# Side-chain substitutions in an antibody Fv against a TlpA family reductase

The starting design is an antibody Fv that sits across several loops and neighbouring helices of a TlpA family protein disulfide reductase from Massilia. Structures and outcomes are all computed, with every statement about binding resting on a predicted score for the interface.

Target sequence: MKFRAARWLSCLAGLVLAGAAHAATVPAPGQQVALPQLAAAAGVSPSLMQGKVVVVAWFASWCPYCMHEAPQLQRLFAANQDRIVVVGVNVEKGDPGQAAKVKEWVARFGWTFPVVLDGTALERVTGKPKGIPSMVVLGRSGVVHQVESGEMLDEDFEDIAAFARREVP

Starting design: VH: QVQLVESGGGLVKPGGSLRLSCAASGFTFKDDYMSWVRQAPGKGLEWVGRITVSSKSYTTDYAAPVKGRFTFSRDDSKNTLYLQMSSLKTEDTALYYCTTDHGLISLDGKAVQYWGQGTLVTVSS VL: DIQMTQSPSSLSASVGDRVTITCRASQSISYSLNWYQQKPGKAPKFLIYAANRLEGGVPSRFRGSGSGTDFTLTISSLQPEDFATYYCQQLWEYPSTFGQGTKVEIK

Predicted complex (target, then binder):
């Protein structure tokens, strides 16, 4: 009898935990992201992400603020390839001509890191941002270091580079 | 309700100076990038520049015709945007609007931009 | 700097007409283009962003199209409240720039 009453209280606690752990949004700083699942969803070898800072960046080909920061994101990656892995996530899944628009974007901004055209699997791991541009910065163990919502400036990218130098000496 | 109210316009001689203000209410001013756009009488719209927020060190971008002569600043405690103009020229004569610039577009496709009604600056001998 | 050229500079039309306004960029701006409506004595009203996406509350008779360098604003059946000046704006790079405007007048 007493054991069954404790099971009912556990169900109530479980409902509270489930409500508090709504996974549809981008995780907060300090929360854990599963890097092997992220790597699989991004089409990147887990060994390439191992021990590195991971930057996930959401964008659309029509987004002017995304365009303003796109060169800085490439500079960050190019200068820090030994410390940083970047994954771009295009939010235009299902839109006519998505692949061609993203190809044009990549050529325009010289992006040399992977871009995911279907973010569905990745967003089950990282959550889905409410707006673009958005960025999640993960430490080498997959802990969320930083979440950016909105256009980033040169100083913000320098701060990420500084974090990566500390995180991956 | 969102309001942007510009003030400080007036008549000034070439080479003079003037300071415009934009009082904001009805939204979280400190979180929004702000812009100035001007319109010469009977002419089109011209972007003047943009100022960011405290977390971005209040960085600015200016259009070429005003660079070096115009300075944007903001006082987040007073919800006020400022435009300091110096070395004014007759071609600076315009209605000056302040506007918001969020730096973010929501994935539901809504972009919200607010405009003031403008303050008139006349640069004439 | 990216130059934005609108045409025509002005046009006369009657209520019910289909009106087409074009905007050309001096270099590709992908979809990074806004459209605004401005009535005399009023601030500009935001109509369309990303070349073809309507702002909330904008009537469905307004349509934006195009990408790259050539863009079009179409009003499918002109209404009395649509007589105004229309502007395009590129947001592809700083400094942001506007077209010179197209005045739509009652015939």
């Amino acid at each position: 009898m007493k054991f069954r009453a404790a099971r009912w209280l556990s169900c109530l606690a479980g409902l509270v935990l489930a409500g508090a752990a709504h996974a549809a949004t981008v995780p907060a700083p300090g929360q854990q992201v599963a890097l092997p699942q992220l790597a699989a969803a991004a089409g990147v070898s887990p060994s390439l992400m191992q021990g590195k800072v991971v930057v996930v960046a959401w964008f659309a080909s029509w987004c002017p603020y995304c365009m303003h920061e796109a060169p800085q994101l490439q500079r960050l990656f190019a200068a820090n390839q030994d410390r940083i892995v970047v994954v771009g996530v295009n939010v235009e899944k299902g839109d006519p001509g998505q692949a061609a628009k993203v190809k044009e974007w990549v050529a325009r901004f010289g992006w040399t890191f992977p871009v995911v055209l279907d973010g569905t699997a990745l967003e089950r791991v990282t959550g889905k941002p409410k707006g673009i541009p958005s960025m999640v910065v993960l430490g080498r163990s997959g802990v969320v270091h930083q979440v950016e919502s909105g256009e980033m400036l040169d100083e913000d990218f320098e701060d990420i580079a500084a974090f990566a130098r500390r995180e991956v000496p | 309700q969102v309001q942007l109210v510009e003030s400080g316009g007036g008549l000034v001689k070439p080479g003079g100076s003037l300071r415009l203000s934009c009082a904001a209410s009805g939204f979280t001013f400190k979180d929004d990038y702000m812009s100035w756009v001007r319109q010469a009488p009977g002419k089109g719209l011209e972007w003047v520049g943009r100022i960011t927020v405290s977390s971005k060190s209040y960085t600015t971008d200016y259009a070429a015709p005003v660079k070096g002569r115009f300075t944007f600043s903001r006082d987040d405690s007073k919800n006020t945007l400022y435009l300091q103009m110096s070395s004014l020229k007759t071609e600076d004569t315009a209605l000056y609007y302040c506007t918001t610039d969020h730096g973010l577009i929501s994935l539901d496709g809504k972009a919200v931009q607010y405009w003031g009604q403008g303050t008139l600056v006349t640069v004439s001998s | 700097d990216i130059q934005m050229t609108q045409s025509p500079s002005s046009l006369s039309a009657s209520v019910g007409d289909r009106v087409t306004i074009t905007c050309r960029a001096s270099q590709s701006i992908s979809y990074s283009l806004n459209w605004y409506q401005q009535k005399p004595g009023k601030a500009p009203k935001f109509l369309i962003y990303a070349a073809n996406r309507l702002e909330g509350g904008v009537p469905s008779r307004f349509r934006g199209s195009g990408s790259g360098t050539d863009f079009t604003l179409t009003i499918s059946s002109l209404q009395p409240e649509d007589f105004a000046t229309y502007y395009c704006q590129q947001l592809w790079e700083y400094p942001s720039t506007f077209g010179q405007g197209t005045k739509v007048e009652i015939k």

Numbering is sequential along each chain. Binder residues are marked HC (heavy chain) or LC (light chain), and unmarked residues belong to the target.

CDR-H3 lies between the W62–Y65 segment and the loops around I132 and E151, forming backbone hydrogen bonds with K130, I132 and E151. In CDR-H2, HC R50 forms a salt bridge with E151, and HC K56 with E148 and D156. The light chain covers W62, P64, M67 and H68 and reaches R108 and F109.

## Trial 1

The substitutions are HC Y33→G, LC R53→N and LC Y94→N. The original residues respectively hydrogen-bond to the E151 backbone, pack on W62 and rest against H68. No real change in affinity is expected, and the starting design stays.

LC N53 only grazes W62, the other two positions lose steady contact, and CDR-H3 gives up some packing. New hydrogen bonds, including one from HC K56 to the E151 backbone, may compensate.

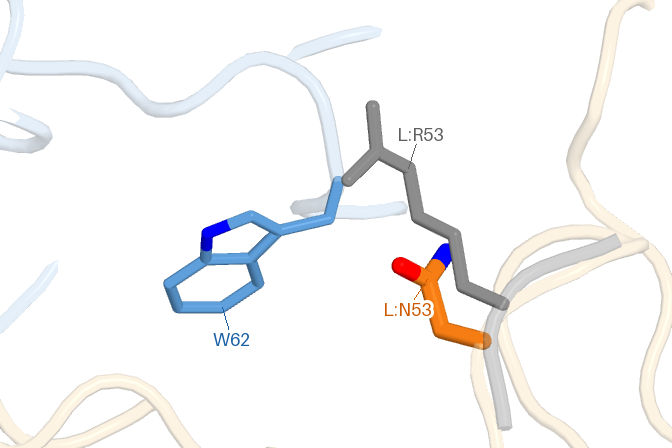
LC R53→N near W62, with the old binder laid onto the new pose; close-ups show the old side chain gray, the new one orange and target residues blue. Here and below, any dashes link polar atoms that lie close in one sampled model; the text follows the consensus of the predictions, so the two can differ.

## Trial 2

HC D101→I replaces a hydrogen-bond partner of Y65, LC W92→E a ring lying on M67, R108 and F109, and LC Y94→S a ring on H68. The variant is inferior by the score and is dropped.

No reliable pose emerges. Losing a polar contact while putting a charge against a largely nonpolar patch could be costly, but the effects cannot be separated.

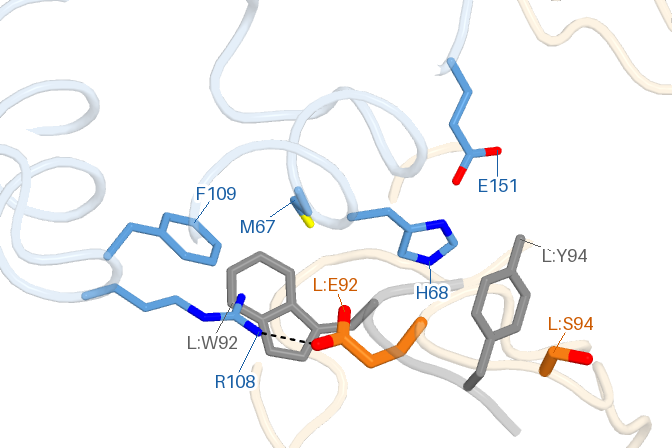
LC W92→E and LC Y94→S, with M67, H68, R108, F109 and E151.

## Trial 3

LC A50→K and LC R53→Y change two CDR-L2 residues that touch W62, while LC Y94→K changes the contact with H68. By the score the variant is about level with the starting design, which is retained.

LC K50 still packs on W62, LC Y53 makes no steady contact, and LC K94 forms a salt bridge with E151. That gain may be offset by the loss of CDR-H3 hydrogen bonds to Y65 and K130.

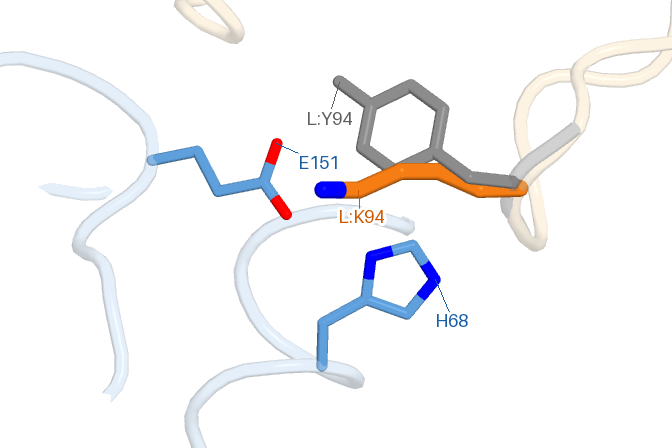
LC Y94→K with H68 and E151, the old binder laid onto the new pose.

## Trial 4

This trial combines HC S55→T, HC S106→A and LC Y94→G. The first serine has no steady contact, the second brushes K130 and G131, and the tyrosine lies on H68. The set is expected to reduce affinity and is discarded.

The pose is uncertain, and the earlier contacts do not explain the result, since the H68 packing has already been lost twice without overall penalty.

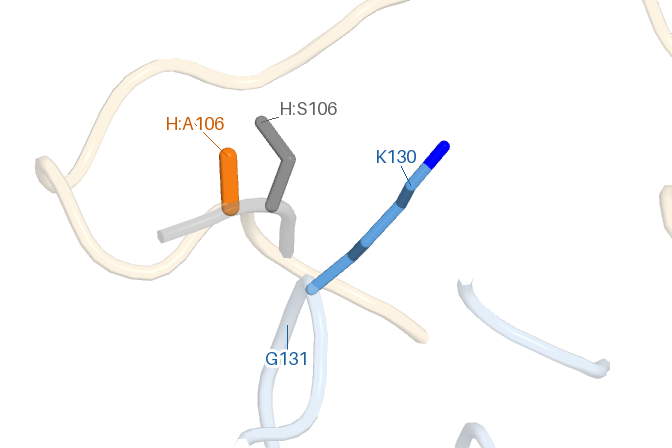
HC S106→A beside K130 and G131.

## Trial 5

Here the substitutions are HC G103→P, HC I105→Y and LC S96→L. The glycine's backbone hydrogen-bonds with E151. The isoleucine packs on W62, P64 and Y65 and pairs its backbone with I132, while the serine has no steady contact. Predicted affinity is essentially unchanged, so none is carried forward.

HC Y105 keeps the isoleucine's contacts, suggesting room for a ring. HC P103 loses the backbone bond, and both it and LC L96 touch the target only lightly. HC Y33 gains packing as HC L104 and HC L107 lose some, which may even out.

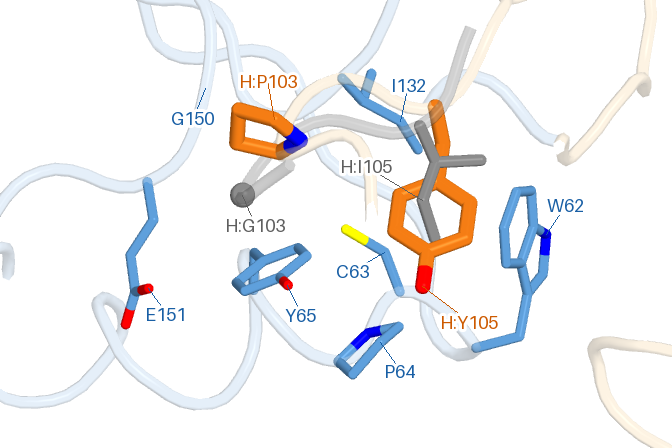
HC I105→Y and HC G103→P, with W62–Y65, I132, G150 and E151.

## Trial 6

HC L104→N alters packing on G131, I132 and G150, HC I105→V alters packing on W62, P64 and Y65, and LC Y31→K replaces a ring against W62 and K101. The result is inferior by the score and is set aside.

The binder cannot be placed with confidence. Reduced coverage of W62 from both chains is a plausible cause, as is a new positive charge near K101.

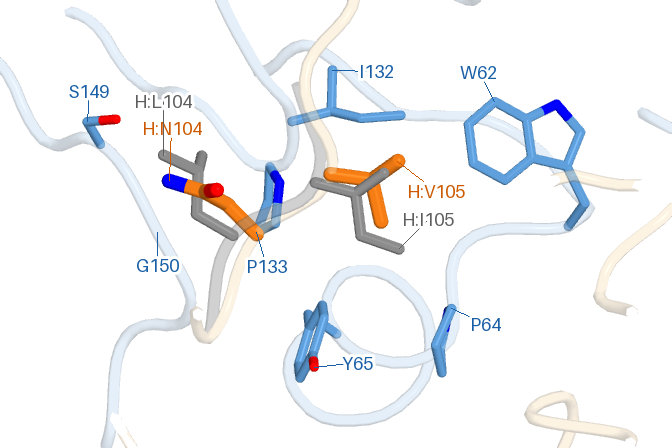
HC I105→V and HC L104→N, with W62, P64, Y65, I132 and G150.

## Trial 7

HC S55→E changes a position without steady contact. It comes with HC G103→L and LC S30→G, whose original residues hydrogen-bond with the backbones of E151 and S61, respectively. Reduced affinity is expected, and the starting design remains the best design so far.

With no dependable pose, reasons are tentative. Leucine may crowd the space the glycine occupies, and the glutamate adds negative charge to a loop facing acidic residues.

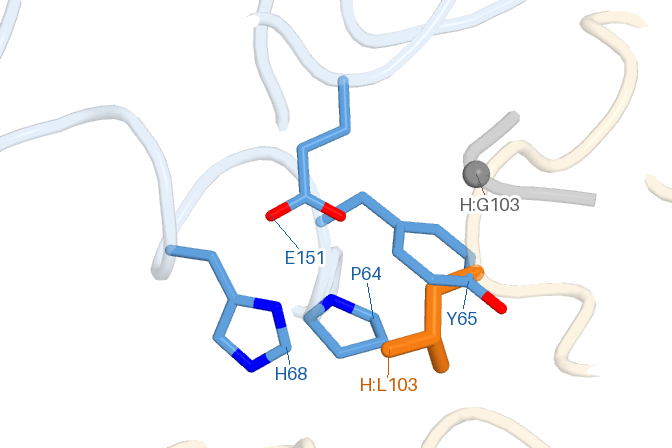
HC G103→L near P64, Y65, H68 and E151, the variant laid onto the earlier design's pose.

## Trial 8

HC G103→L, at the E151 backbone contact, is now joined by HC L107→I and LC Y31→Q. HC L107 packs on V91 and P129–I132 and bonds to the K130 backbone, while LC Y31 lies on W62 and K101. The score rates this variant inferior, and it is not kept.

The pose is again unresolved. The recurring substitution at HC 103 is one suspect, although branching nearer the backbone at HC 107 or losing the ring on W62 could also matter.

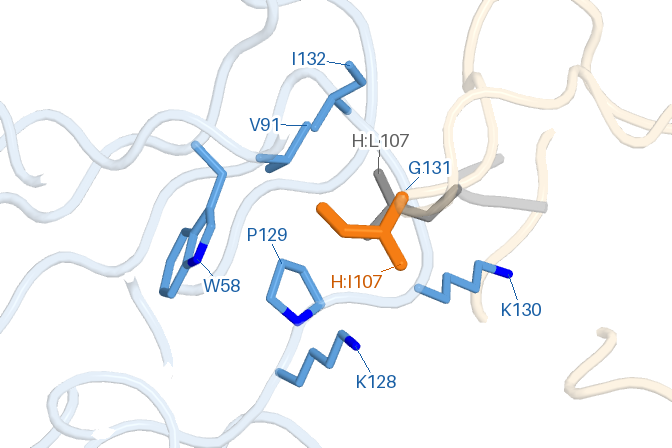
HC L107→I, with V91 and K128–I132.

## Trial 9

HC R50→K changes the salt-bridge partner of E151, HC G103→W its backbone partner, and HC L104→N the residue against G131, I132 and G150. Together they are expected to reduce affinity, so the starting design stands.

No convincing pose is found. Tryptophan may be too bulky here, which would agree with both leucine variants at HC 103.

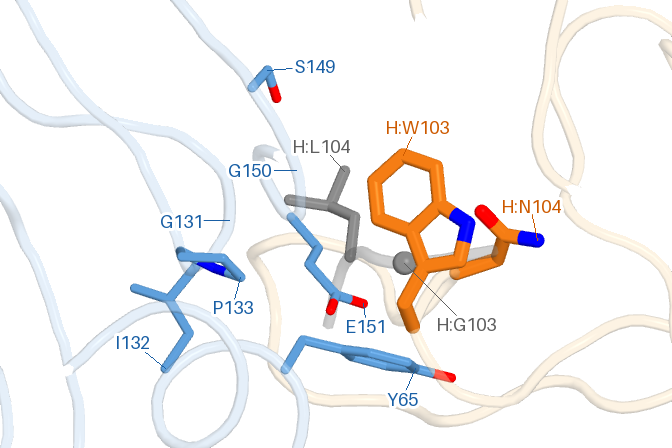
HC G103→W and HC L104→N near Y65, G131–P133 and S149–E151, the variant laid onto the earlier design's pose.

## Trial 10

HC G103→P and HC I105→V change the residues that contact E151 and the W62–Y65 segment, and LC E55→A changes one with no steady contact. This combination is inferior by the score and is dropped.

Its placement is uncertain. Proline is tolerated alongside tyrosine in trial 5, so suspicion falls more on the small valine, though the alanine may contribute.

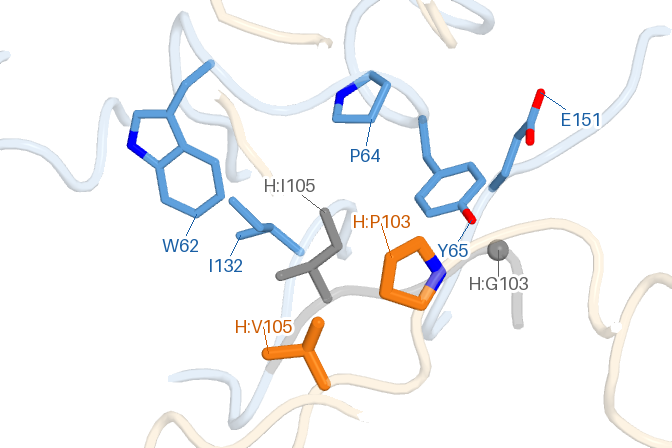
HC I105→V and HC G103→P near W62, P64, Y65, I132 and E151, the variant laid onto the earlier design's pose.

## Trial 11

All three substitutions lie in CDR-H3: HC D101→E at the hydrogen bond to Y65, HC G103→P at the backbone bond with E151, and HC L104→E against G131, I132 and G150. They are expected to enhance affinity greatly, and the variant becomes the best design so far.

HC E101 keeps its hydrogen bond and also packs on Y65, as does HC P103, which retains the bond with E151. HC E104 preserves the leucine's packing, reaches S149 and hydrogen-bonds to the G131 backbone. HC Y33 shifts its bond to the E151 side chain, HC K56 bonds to that residue's backbone, and the HC R50 salt bridge is lost. The glutamates' reach and a stiffer loop may act together, since proline brings no gain in its earlier combinations.

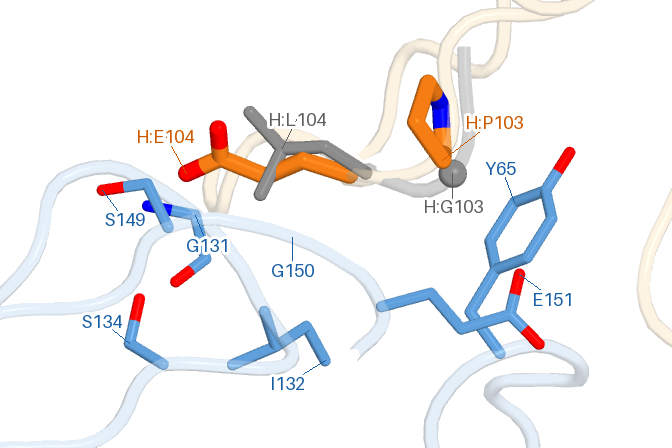
HC L104→E and HC G103→P, with Y65, G131, I132 and S149–E151.

## Trial 12

On this new background come HC I105→Y, LC S32→A and LC W92→F. The isoleucine packs on W62, P64 and Y65, the serine skims P64 and M67, and the tryptophan lies on M67 and F109. The variant is far superior by the score, and all three are carried forward.

HC Y105 extends its packing to C63 and keeps the backbone bond with I132. LC A32 settles on P64 and M67. LC F92 packs on M67 and R108, with a backbone hydrogen bond to H68, and the LC S28 backbone bonds to R108. A closer fit around this mostly nonpolar surface probably explains the gain, which cannot be credited to the tyrosine alone.

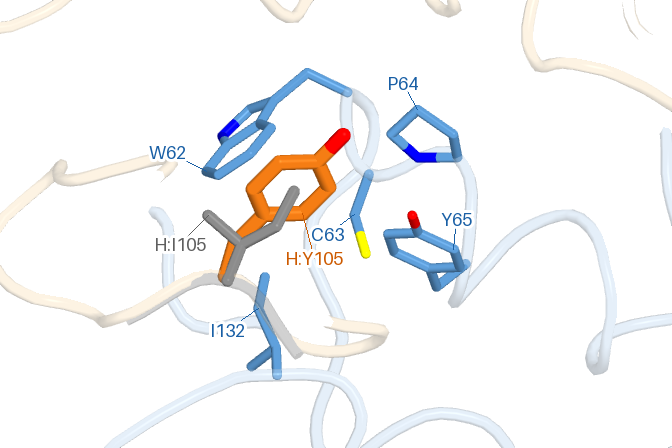
HC I105→Y, with W62, C63, P64, Y65 and I132.

## Trial 13

HC H102→N replaces a residue in slight contact with Y65, and LC E55→G one with no steady contact. The pair is expected to enhance affinity and gives the new best design so far.

The contacts are unchanged and offer no explanation. An indirect effect on loop conformation is possible.

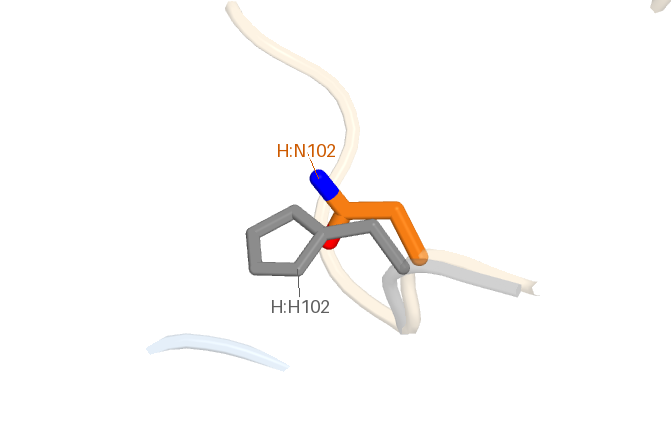
HC H102→N, with no target residue close enough to be drawn.

## Trial 14

HC E104→I replaces the side chain that hydrogen-bonds to G131 and packs on G131, S149 and G150. HC Y105→V replaces the ring covering W62–Y65. A large reduction in affinity is expected, and neither is adopted.

HC I104 keeps the packing but cannot form the side-chain hydrogen bond. HC V105 retains the backbone bond with I132 but packs only on W62. The bond from HC P103 to E151 and CDR-H2 contacts with E155 and D156 also disappear, suggesting that the loosening spreads.

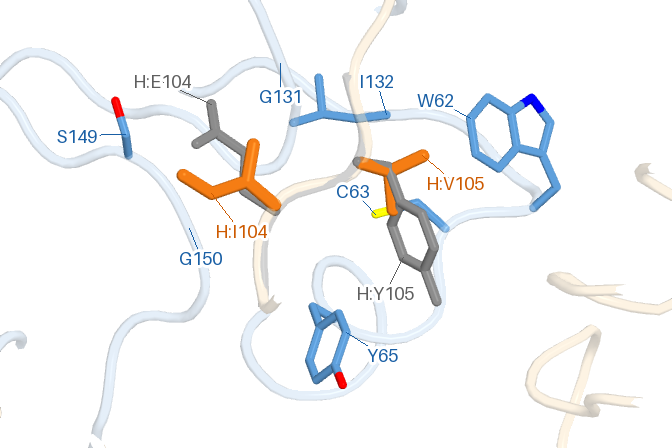
HC Y105→V and HC E104→I, with W62, C63, Y65, G131, I132, S149 and G150.

## Trial 15

HC S55→R, HC N102→Y and LC S30→W enlarge residues that respectively graze D156, graze Y65 and pack on M67. By the score the variant is far inferior, and it is discarded.

HC R55 forms a salt bridge with E148 and bonds to the S149 backbone, and the HC Y102 backbone bonds to Y65. LC W30 packs on M67, R108 and the target's own E104 and W105. Only the hydrogen bond from HC Y33 to E151 is lost, so the contacts explain the decline poorly, though the added bulk may cause strain.

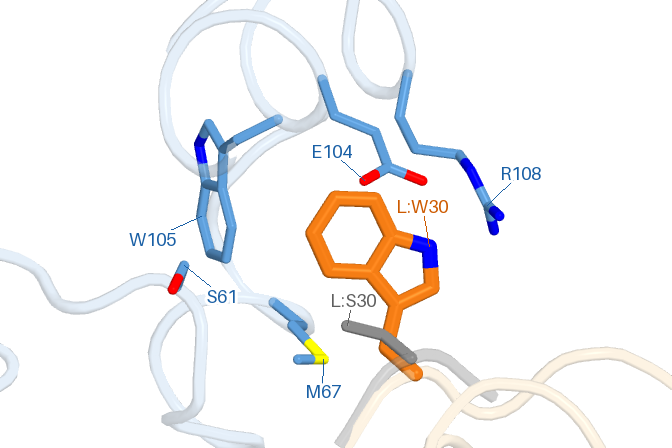
LC S30→W, with target residues S61, M67, E104, W105 and R108.

## What the predictions favor

The best design overall is that of trial 13, which is far superior to the start by the score and has a confidently predicted interface. It carries HC D101→E, HC H102→N, HC G103→P, HC L104→E, HC I105→Y, LC S32→A, LC E55→G and LC W92→F.

Final design: VH: QVQLVESGGGLVKPGGSLRLSCAASGFTFKDDYMSWVRQAPGKGLEWVGRITVSSKSYTTDYAAPVKGRFTFSRDDSKNTLYLQMSSLKTEDTALYYCTTENPEYSLDGKAVQYWGQGTLVTVSS VL: DIQMTQSPSSLSASVGDRVTITCRASQSISYALNWYQQKPGKAPKFLIYAANRLGGGVPSRFRGSGSGTDFTLTISSLQPEDFATYYCQQLFEYPSTFGQGTKVEIK

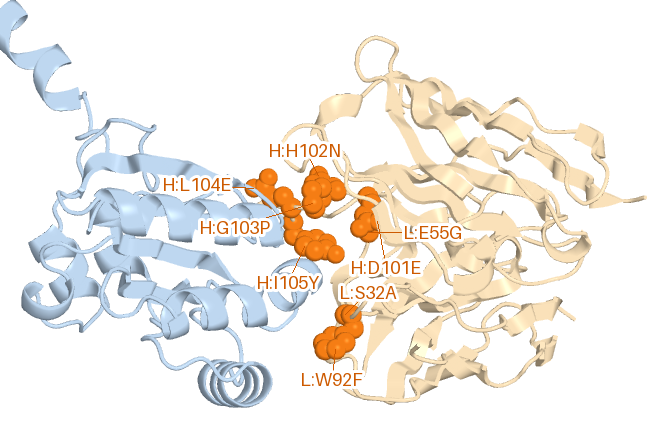
The whole final complex, with the target pale blue, the binder pale orange and side chains that differ from the start as orange spheres.

The predictions favor a CDR-H3 that pairs its backbone with K130, I132 and E151 while its side chains cover W62–Y65. The preferred combination has glutamate at HC 101 to bond with Y65, compact proline at HC 103, glutamate at HC 104 to reach the G131 backbone, and tyrosine at HC 105. HC L107 is retained against V91 and K130–I132.

Around this core, HC R50 and HC K56 complement the acidic E148, E151 and D156, with the HC R50 salt bridge present again in the final model. The light chain supplies a ring on W62 at LC 31, a small nonpolar residue on P64 and M67 at LC 32, and an aromatic group on M67 at LC 92.

The predictions disfavor combinations containing leucine or tryptophan at HC 103, asparagine or isoleucine at HC 104, valine at HC 105, glutamate at LC 92, or lysine or glutamine at LC 31. They also disfavor enlarging several peripheral residues at once, even when that adds contacts. Because every substitution is tested in a group, these preferences are firmer for combinations than for single positions.